# Editing a nanobody against a bacterial response regulator domain

A phenylalanine in a loop between two prolines marks one edge of the site studied here, on a bacterial response regulatory domain-containing protein. Beside it lie a helix rich in leucine and isoleucine and a short run of acidic residues. The binder is a nanobody. Every structure and binding outcome below comes from computation, and none from experiment.

Target sequence: METSPKSILIIDDEEAIVLLLTTIFGLYGYTSHSCTQPLHAFRMAEELKPDLIILDIAMPEKDGYEICVELKASPSTRNIPIIMLTALALNQDRRKGLEAGADGFVFKPFDPQVVMAEIGRLLS

Starting nanobody: EVQLVESGGGLVQPGGSLRLSCTTSTSIDDIDLFGWYRQAPGKQRELVASILNNGLSDYADSMKGRFTISRDNARNTVFLEMNNLTTEDTAVYYCNAISLRGGAKAKSYWGQGTQVTVSS

Modelled complex:
């Protein structure tokens, strides 16, 4: 019996990041979906039930910390691993992400191998 | 600032071939993802092919087997080889480059496009 490919939901309002990550994930055998409207992120995660979420921090209207808190508060989505994307390497951003419930972090600019290693860690 | 210049478009008969080039104004090593897109009159722009800085490439399903994306780092150029063309391949073809260098946001750059016309 063949297993289905793991699915990844990308929550990022930047088309360029979505395109880059979609390409990376597809080349490594994942199915991906994207949400460019932060206010719709929770519902989309609930409907899709992805195996992992990539979540950008700095977005208009609703930042990634707020979305992470919502996802981790709901029984339908709390068990989905969340990797946050950040351009900042400051310890305060890590602390805020951990307090919101994030499972991993990737800093920009990133190498495809770094992103894939973190995904592999969380899906193992 | 990255500038992209496409070339190689033109008129070709069905079954013919063309090779598109996209040359960057900066080192190609500063670009994380190159893509070729196309837009036919009255249609939405669609992805044709993409290539990562490590050489891994992907294609839209309808392009597999007919189109090849490649890069020549020494010449700062990305190519799209198009074979067995049909009238449905008629479109303006655009080069896209995405760079994560320089901070919190990705930078996306587009060329001006090159016309490909497949007609008997």
């Amino acid at each position: 019996m063949e297993t289905s490919p793991k699915s990844i939901l990308i929550i990022d309002d930047e088309e360029a990041i979505v395109l880059l990550l979609t390409t990376i994930f597809g080349l490594y055998g994942y199915t991906s979906h994207s949400c460019t409207q932060p206010l719709h992120a929770f519902r989309m995660a609930e409907e899709l039930k992805p195996d992992l979420i990539i979540l950008d921090i700095a977005m208009p209207e609703k930042d990634g910390y707020e979305i992470c808190v919502e996802l981790k508060a709901s029984p339908s989505t709390r068990n989905i691993p969340i990797i946050m994307l950040t351009a900042l390497a400051l310890n305060q951003d890590r602390r805020k992400g951990l307090e919101a419930g994030a499972d991993g972090f990737v800093f920009k600019p990133f190498d495809p191998q770094v992103v894939m290693a973190e995904i592999g860690r969380l899906l193992s | 600032e990255v500038q992209l210049v496409e070339s190689g478009g033109g008129l070709v008969q069905p079954g013919g071939s063309l090779r598109l080039s996209c040359t960057t104004s900066t080192s190609i090593d500063d670009i994380d993802l190159f893509g070729w897109y196309r837009q036919a009159p009255g249609k939405q722009r669609e992805l044709v092919a993409s290539i990562l800085n490590n050489g891994l490439s992907d294609y839209a399903d309808s392009m597999k087997g007919r189109f090849t994306i490649s890069r020549d780092n020494a010449r700062n150029t990305v190519f799209l080889e198009m074979n067995n063309l049909t009238t449905e391949d008629t479109a303006v073809y655009y080069c896209n480059a995405i760079s994560l260098r320089g901070g919190a946001k990705a930078k996306s750059y587009w060329g001006q496009g090159t016309q490909v016309t497949v007609s008997s």

Residues are numbered sequentially along each chain, without an antibody numbering scheme. Each candidate is built from the best design so far and compared with it. All edits are in the binder.

## D58K and K105R

D58K reverses a charge in CDR2, and K105R exchanges one basic residue for another in CDR3. Neither old residue has assignable contacts, because the starting nanobody has no reliable modelled placement. This variant should bind the target more tightly than the start, and both edits are kept.

K58 rests against target L27, while R105 lies along target E14 and forms salt bridges with D13 and E14. Arginine's broad guanidinium group suits neighbouring carboxylates and may help fix the binder in place.

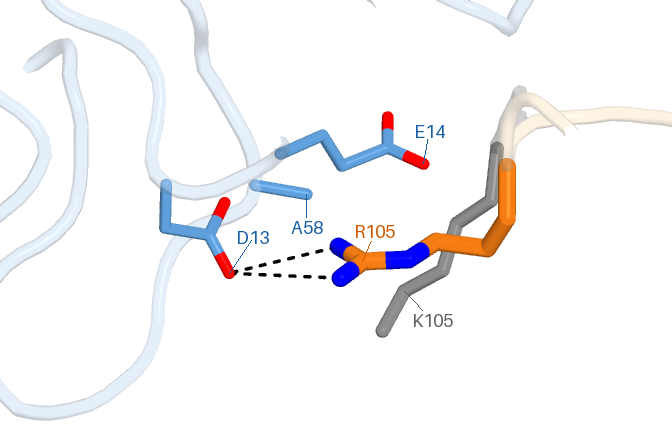
K105R near target D13, E14 and A58, with the old side chain in gray, the new one in orange and target residues in blue. Only one of the repeated predictions is pictured each time, with dashes for its possible hydrogen bonds; the text counts only contacts that most of the models share.

## L52T and L100E

L52 in CDR2 sits against target I24, L27 and P112, and L100 in CDR3 against target L20, P109 and F110. Replacing them with threonine and glutamate sharply reduces predicted binding, and the edits are dropped.

The model can no longer place the binder reliably. Both leucines cover nonpolar surface, so a shorter polar group and a buried charge are each plausible causes.

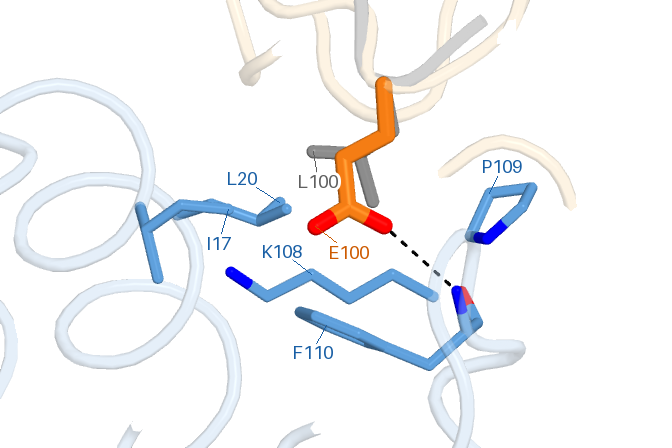
L100E with target I17, L20, K108, P109 and F110.

## S57D and R105K

S57 in CDR2 only grazes target L27, whereas R105 pairs with target D13 and E14. The predicted outcome of S57D with R105K is a loss of binding, so neither is retained.

D57 remains marginal. K105 still touches E14 but forms no salt bridge, and new contacts from binder Y37 to target L19 and binder L56 to target L27 do not compensate. Positive charge alone seems insufficient at 105, although the aspartate may share the blame.

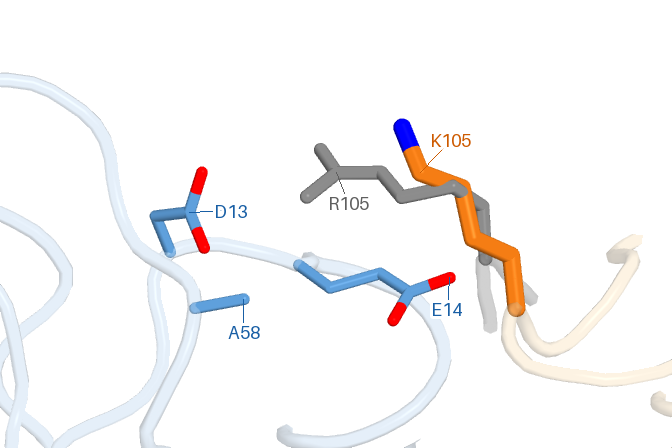
R105K with target D13, E14 and A58.

## D32S and K107S

D32 in CDR1 and K107 in CDR3, neither in steady contact with the target, both become serine. Once these edits are introduced, the modelled interaction strengthens greatly, and this candidate becomes the best design so far.

S32 now meets target L20, while S107 makes no stable contact. Hydrogen bonds appear from binder N53 to target D111, binder N54 to target Y28, and the binder A104 backbone to target K108. Removing a carboxylate beside L20 may let the binder settle closer, but the two edits are not tested separately.

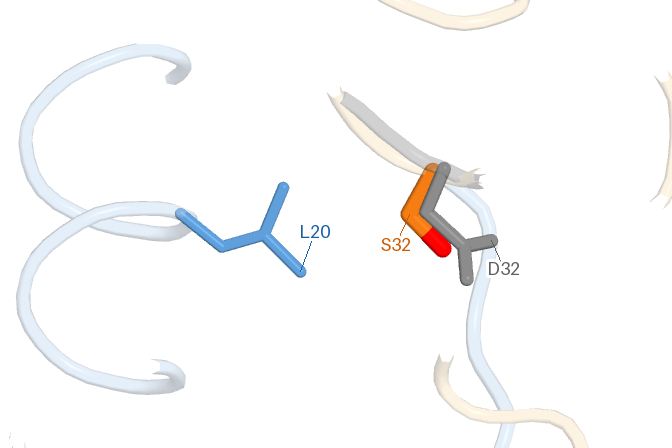
D32S with target L20.

## S32G, N54K, L100K and R105Y

Here S32 touches target L20, N54 hydrogen-bonds to target Y28, L100 covers target L20, P109 and F110, and R105 pairs with target D13 and E14. When all four edits are introduced, predicted binding declines steeply, and they are discarded.

The binder adopts a different pose, with G32, K54 and K100 out of steady contact. Y105 moves onto target L20, F110 and P112, making a backbone-to-backbone hydrogen bond with F110. The tyrosine apparently takes over the patch vacated by L100, leaving the acidic pair without its arginine.

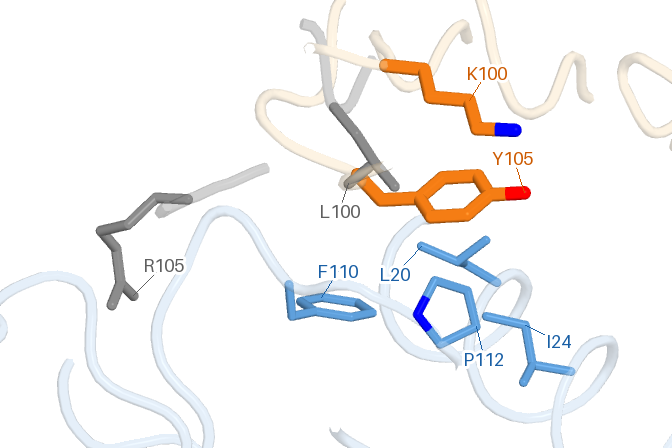
R105Y and L100K with target L20, I24, F110 and P112, the old binder superimposed on the new pose.

## S57A, I98V, G102I and S108L

S57 brushes target L27. In CDR3, I98 contacts target A16 and L19, while G102 and S108 have no steady partners. The variant with all four edits should bind more tightly than the best design so far, and it takes that place.

A57 stays peripheral, and V98 contacts target A16 and L20. I102 reaches target P109, and L108 lies against target E15 and A16. The added nonpolar contact probably outweighs the loss of the hydrogen bond between the binder A104 backbone and target K108.

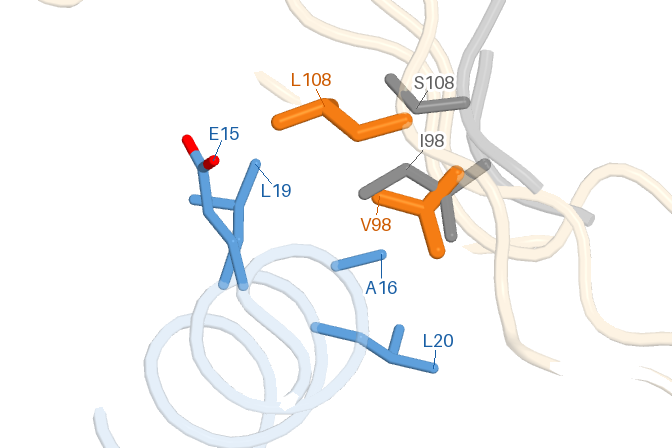
I98V and S108L with target E15, A16, L19 and L20.

## A57W and N96L

A57 and the CDR3 residue N96 lightly touch target L27 and L19, respectively. In this binder, A57W with N96L reduces predicted binding, and the pair is set aside.

L96 makes fuller contact with L19, but W57 gains nothing from its size. Binder N53 loses its hydrogen bond to target D111, and binder V98 leaves target L20. Extra bulk may shift the binder enough to cost more than it adds.

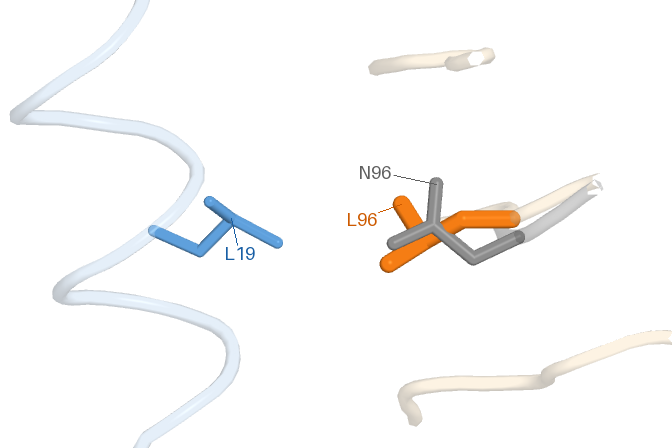
N96L with target L19.

## A57Q and R105L

A57 skims target L27, and R105 bridges target D13 and E14. The computed outcome of A57Q with R105L is weaker binding, so the best design so far stands.

Q57 is as marginal as alanine. L105 scarcely reaches E14, and binder V98 loses target L20. Leucine cannot pair with carboxylates, which makes the missing salt bridges the likeliest cause.

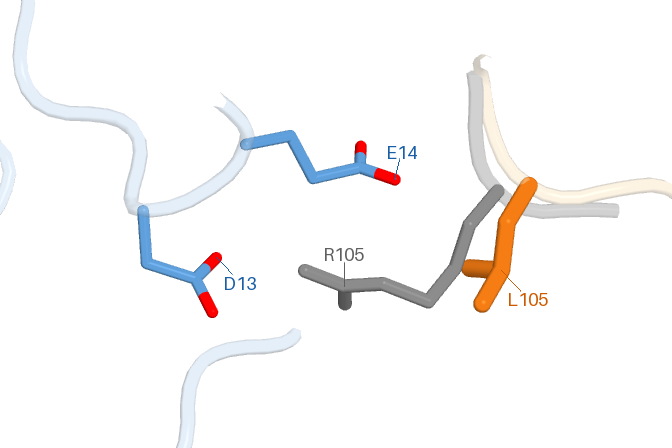
R105L with target D13 and E14.

## V98I and I102G

These edits restore two starting residues, replacing V98, which contacts target A16 and L20, and I102, which contacts target P109. Once they are introduced, the modelled interaction weakens, and they are not kept.

I98 adds target L19 to its partners, but binder L33 loses L19 and binder L108 loses target E15. G102 makes no steady contact. Since isoleucine at 98 still covers the helix, the missing side chain against P109 may matter more.

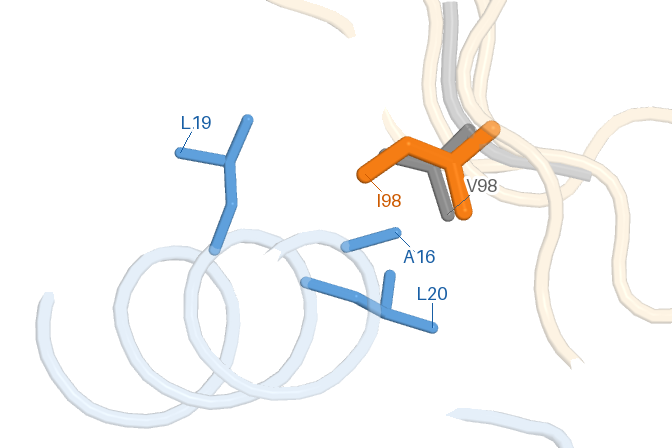
V98I with target A16, L19 and L20.

## L56F and V98N

L56 in CDR2 leans on target Y28, and V98 on target A16 and L20. With L56F and V98N, predicted binding falls off sharply, and both edits are rejected.

No dependable pose remains, so contacts cannot explain the result. An amide is a poor chemical match for alanine and leucine, and the larger ring at 56 might also crowd Y28.

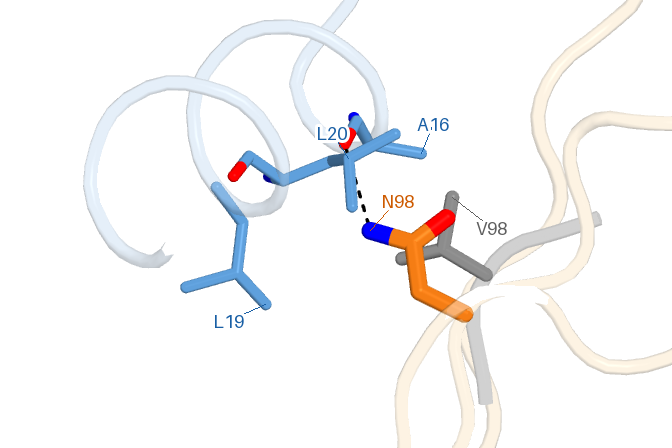
V98N with target A16, L19 and L20.

## R105H and A106V

R105 pairs with target D13 and E14. Its neighbour A106 touches target I17 and hydrogen-bonds through its backbone to E14. The R105H, A106V variant should bind far less tightly than the best design so far, which is retained.

H105 has no stable partner. V106 contacts target A16 and I17 but lacks the backbone bond, and the link from binder N53 to target D111 disappears. Histidine is shorter than arginine and mostly neutral, and valine may push the backbone away, together releasing the acidic edge.

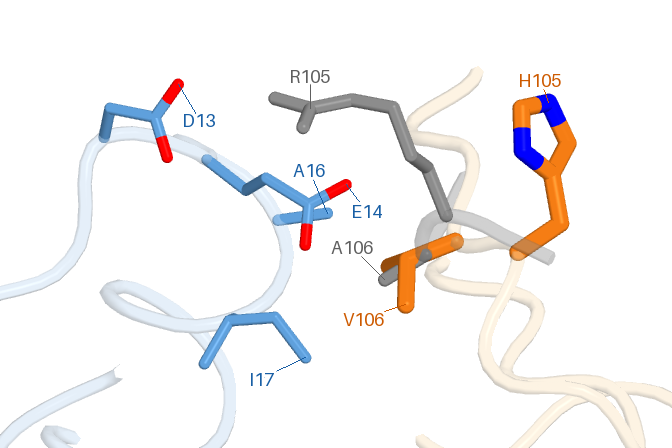
A106V and R105H with target D13, E14, A16 and I17.

## L56N, K58I, L100M and I102P

L56 contacts target Y28, K58 target L27, L100 target L20, P109 and F110, and I102 target P109. In this binder, the four edits together leave predicted binding essentially unaltered, and they are not adopted.

N56 shifts to target L27, and I58 spreads over target T23, G26 and L27. M100 keeps the leucine's partners and adds target I17, while P102 still meets P109. Preserved nonpolar coverage probably explains the tolerance, even though binder N53 loses its bond to target D111.

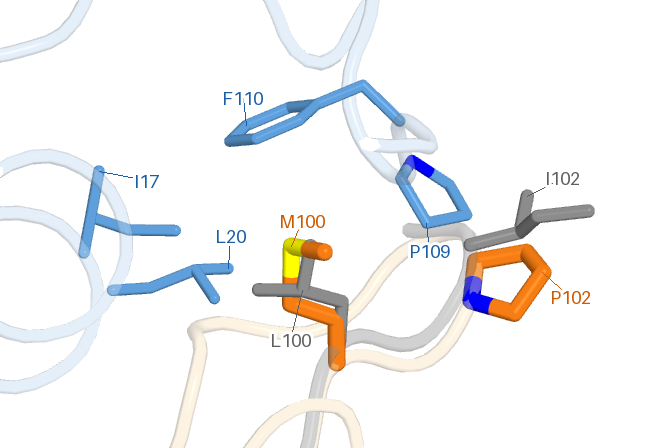
L100M and I102P with target I17, L20, P109 and F110.

## N54L, I102Y, A106S and L108R

N54 now only grazes target Y28 and P112. I102 contacts target P109, A106 target E14 and I17, and L108 target E15 and A16. The predicted outcome of these edits is a large loss of binding, and none goes forward.

L54 reaches target P112 and Q113, while Y102 and S106 keep their predecessors' contacts. R108 turns to target L19 and makes no salt bridge with E15. Binder N53 also loses target D111, and binder V98 loses target L20. A charge against L19 may be unfavourable, but the contacts do not clearly account for so large a drop.

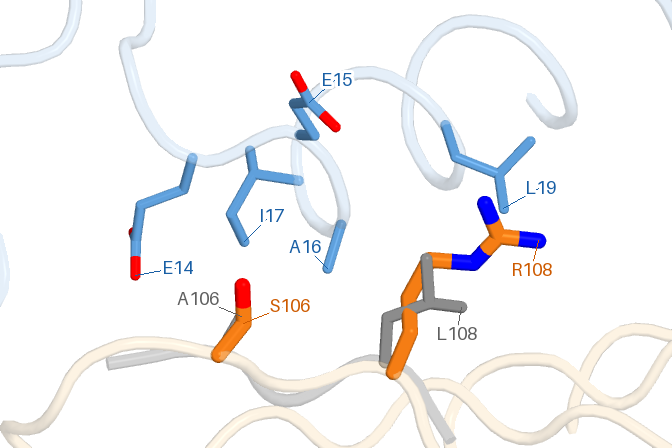
A106S and L108R with target E14, E15, A16, I17 and L19.

## L52V and L56I

L52 lies among target I24, L27 and P112, and L56 against target Y28. Once L52V and L56I are introduced, the modelled interaction weakens greatly, so both leucines stay.

V52 hardly reaches I24 and L27, I56 moves to L27, and binder N53 loses its bond to target D111. Similar changes at 56 and 53 accompany the neutral candidate containing L56N, which points to position 52. Valine is nonpolar but probably too short.

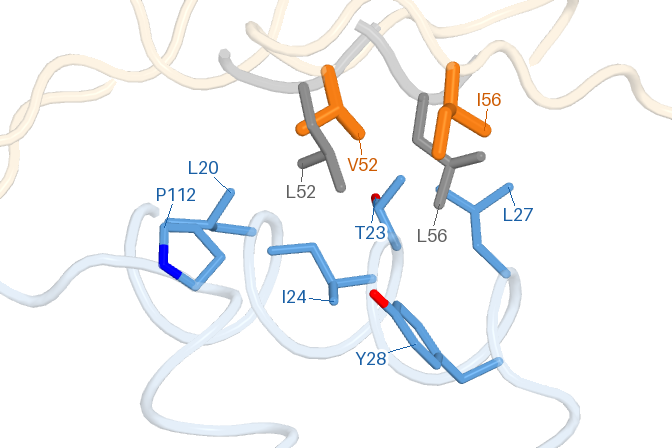
L52V and L56I with target L20, T23, I24, L27, Y28 and P112.

## N54V, K58Y, I102F and A106R

N54 brushes target Y28 and P112, K58 contacts target L27, I102 contacts target P109, and A106 engages target E14 and I17. When these edits are introduced, predicted binding declines severely, and the candidate is dropped.

Y58 covers target G26 and L27, but V54 and R106 have no steady contact, and F102 only skims target L88. Binder S50 gains a hydrogen bond to target T23, and binder L52 and L100 pick up target T23 and I17, respectively. Meanwhile binder N53, L56 and V98 lose target D111, Y28 and L20, respectively. Arginine may be too large for the alanine's place, displacing CDR3.

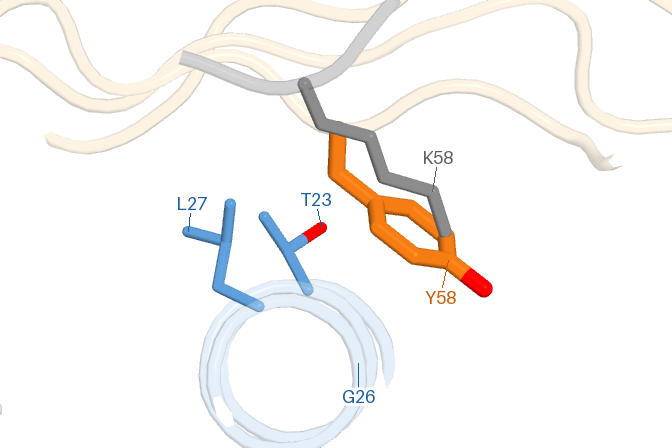
K58Y with target T23, G26 and L27.

## K58D, V98I, I102Y and S107K

K58 contacts target L27, V98 target A16 and L20, and I102 target P109, while S107 lightly touches target A16. This variant should bind about as well as the best design so far, and does not replace it.

D58, Y102 and K107 keep the same partners. I98 again adds target L19, while binder L33 loses L19 and binder L108 loses target E15. The same shifts occur in the weaker V98I, I102G candidate, supporting a role for a side chain at 102. Tolerance of D58 and K107 suggests that the earlier gains owe more to R105 and S32.

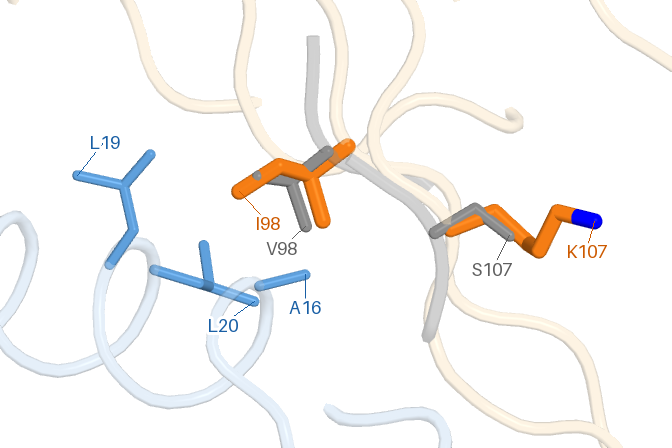
V98I and S107K with target A16, L19 and L20.

## The resulting design

The best design overall carries D32S, S57A, D58K, I98V, G102I, K105R, K107S and S108L. It has a confidently modelled interface and is predicted to bind far better than the start.

Final nanobody: EVQLVESGGGLVQPGGSLRLSCTTSTSIDDISLFGWYRQAPGKQRELVASILNNGLAKYADSMKGRFTISRDNARNTVFLEMNNLTTEDTAVYYCNAVSLRIGARASLYWGQGTQVTVSS

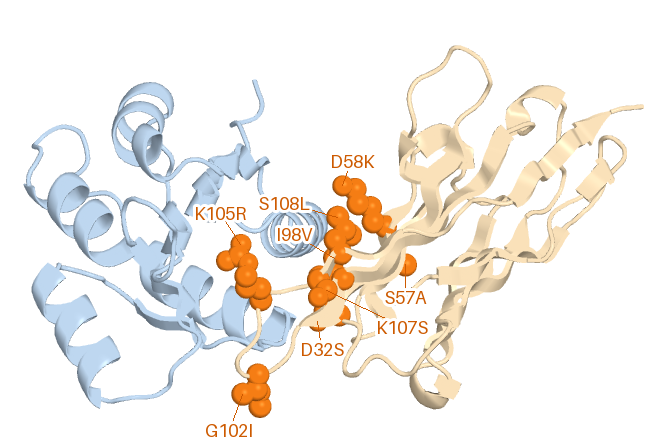
The whole final complex, with the target in pale blue, the binder in pale orange and side chains that differ from the start as orange spheres.

## What this target wants from a binder

The predictions favor a nonpolar centre with a charged anchor at one edge, although paired and grouped edits make each assignment an inference. Binder position 52 suits leucine, which reaches target I24, L27 and P112. Position 100 suits leucine or methionine against target L20, P109 and F110. Binder L33, valine or isoleucine at 98, and L108 cover the target helix from E15 to T23, with a small, neutral serine at 32 beside L20. Position 102 benefits from a side chain that meets target P109, as isoleucine, proline and tyrosine do.

At target D13 and E14, the models prefer arginine at binder 105, followed by an alanine whose backbone can hydrogen-bond to E14. In CDR2, binder L56 contacts target Y28 and binder N53 bonds to target D111, but both interactions appear replaceable. Positions 58 and 107 seem permissive, and larger residues at 57 gain no contact.

The predictions argue against shortening L52, putting a charge at 100 or an amide at 98, enlarging 106 to valine or arginine, and replacing R105, even with lysine.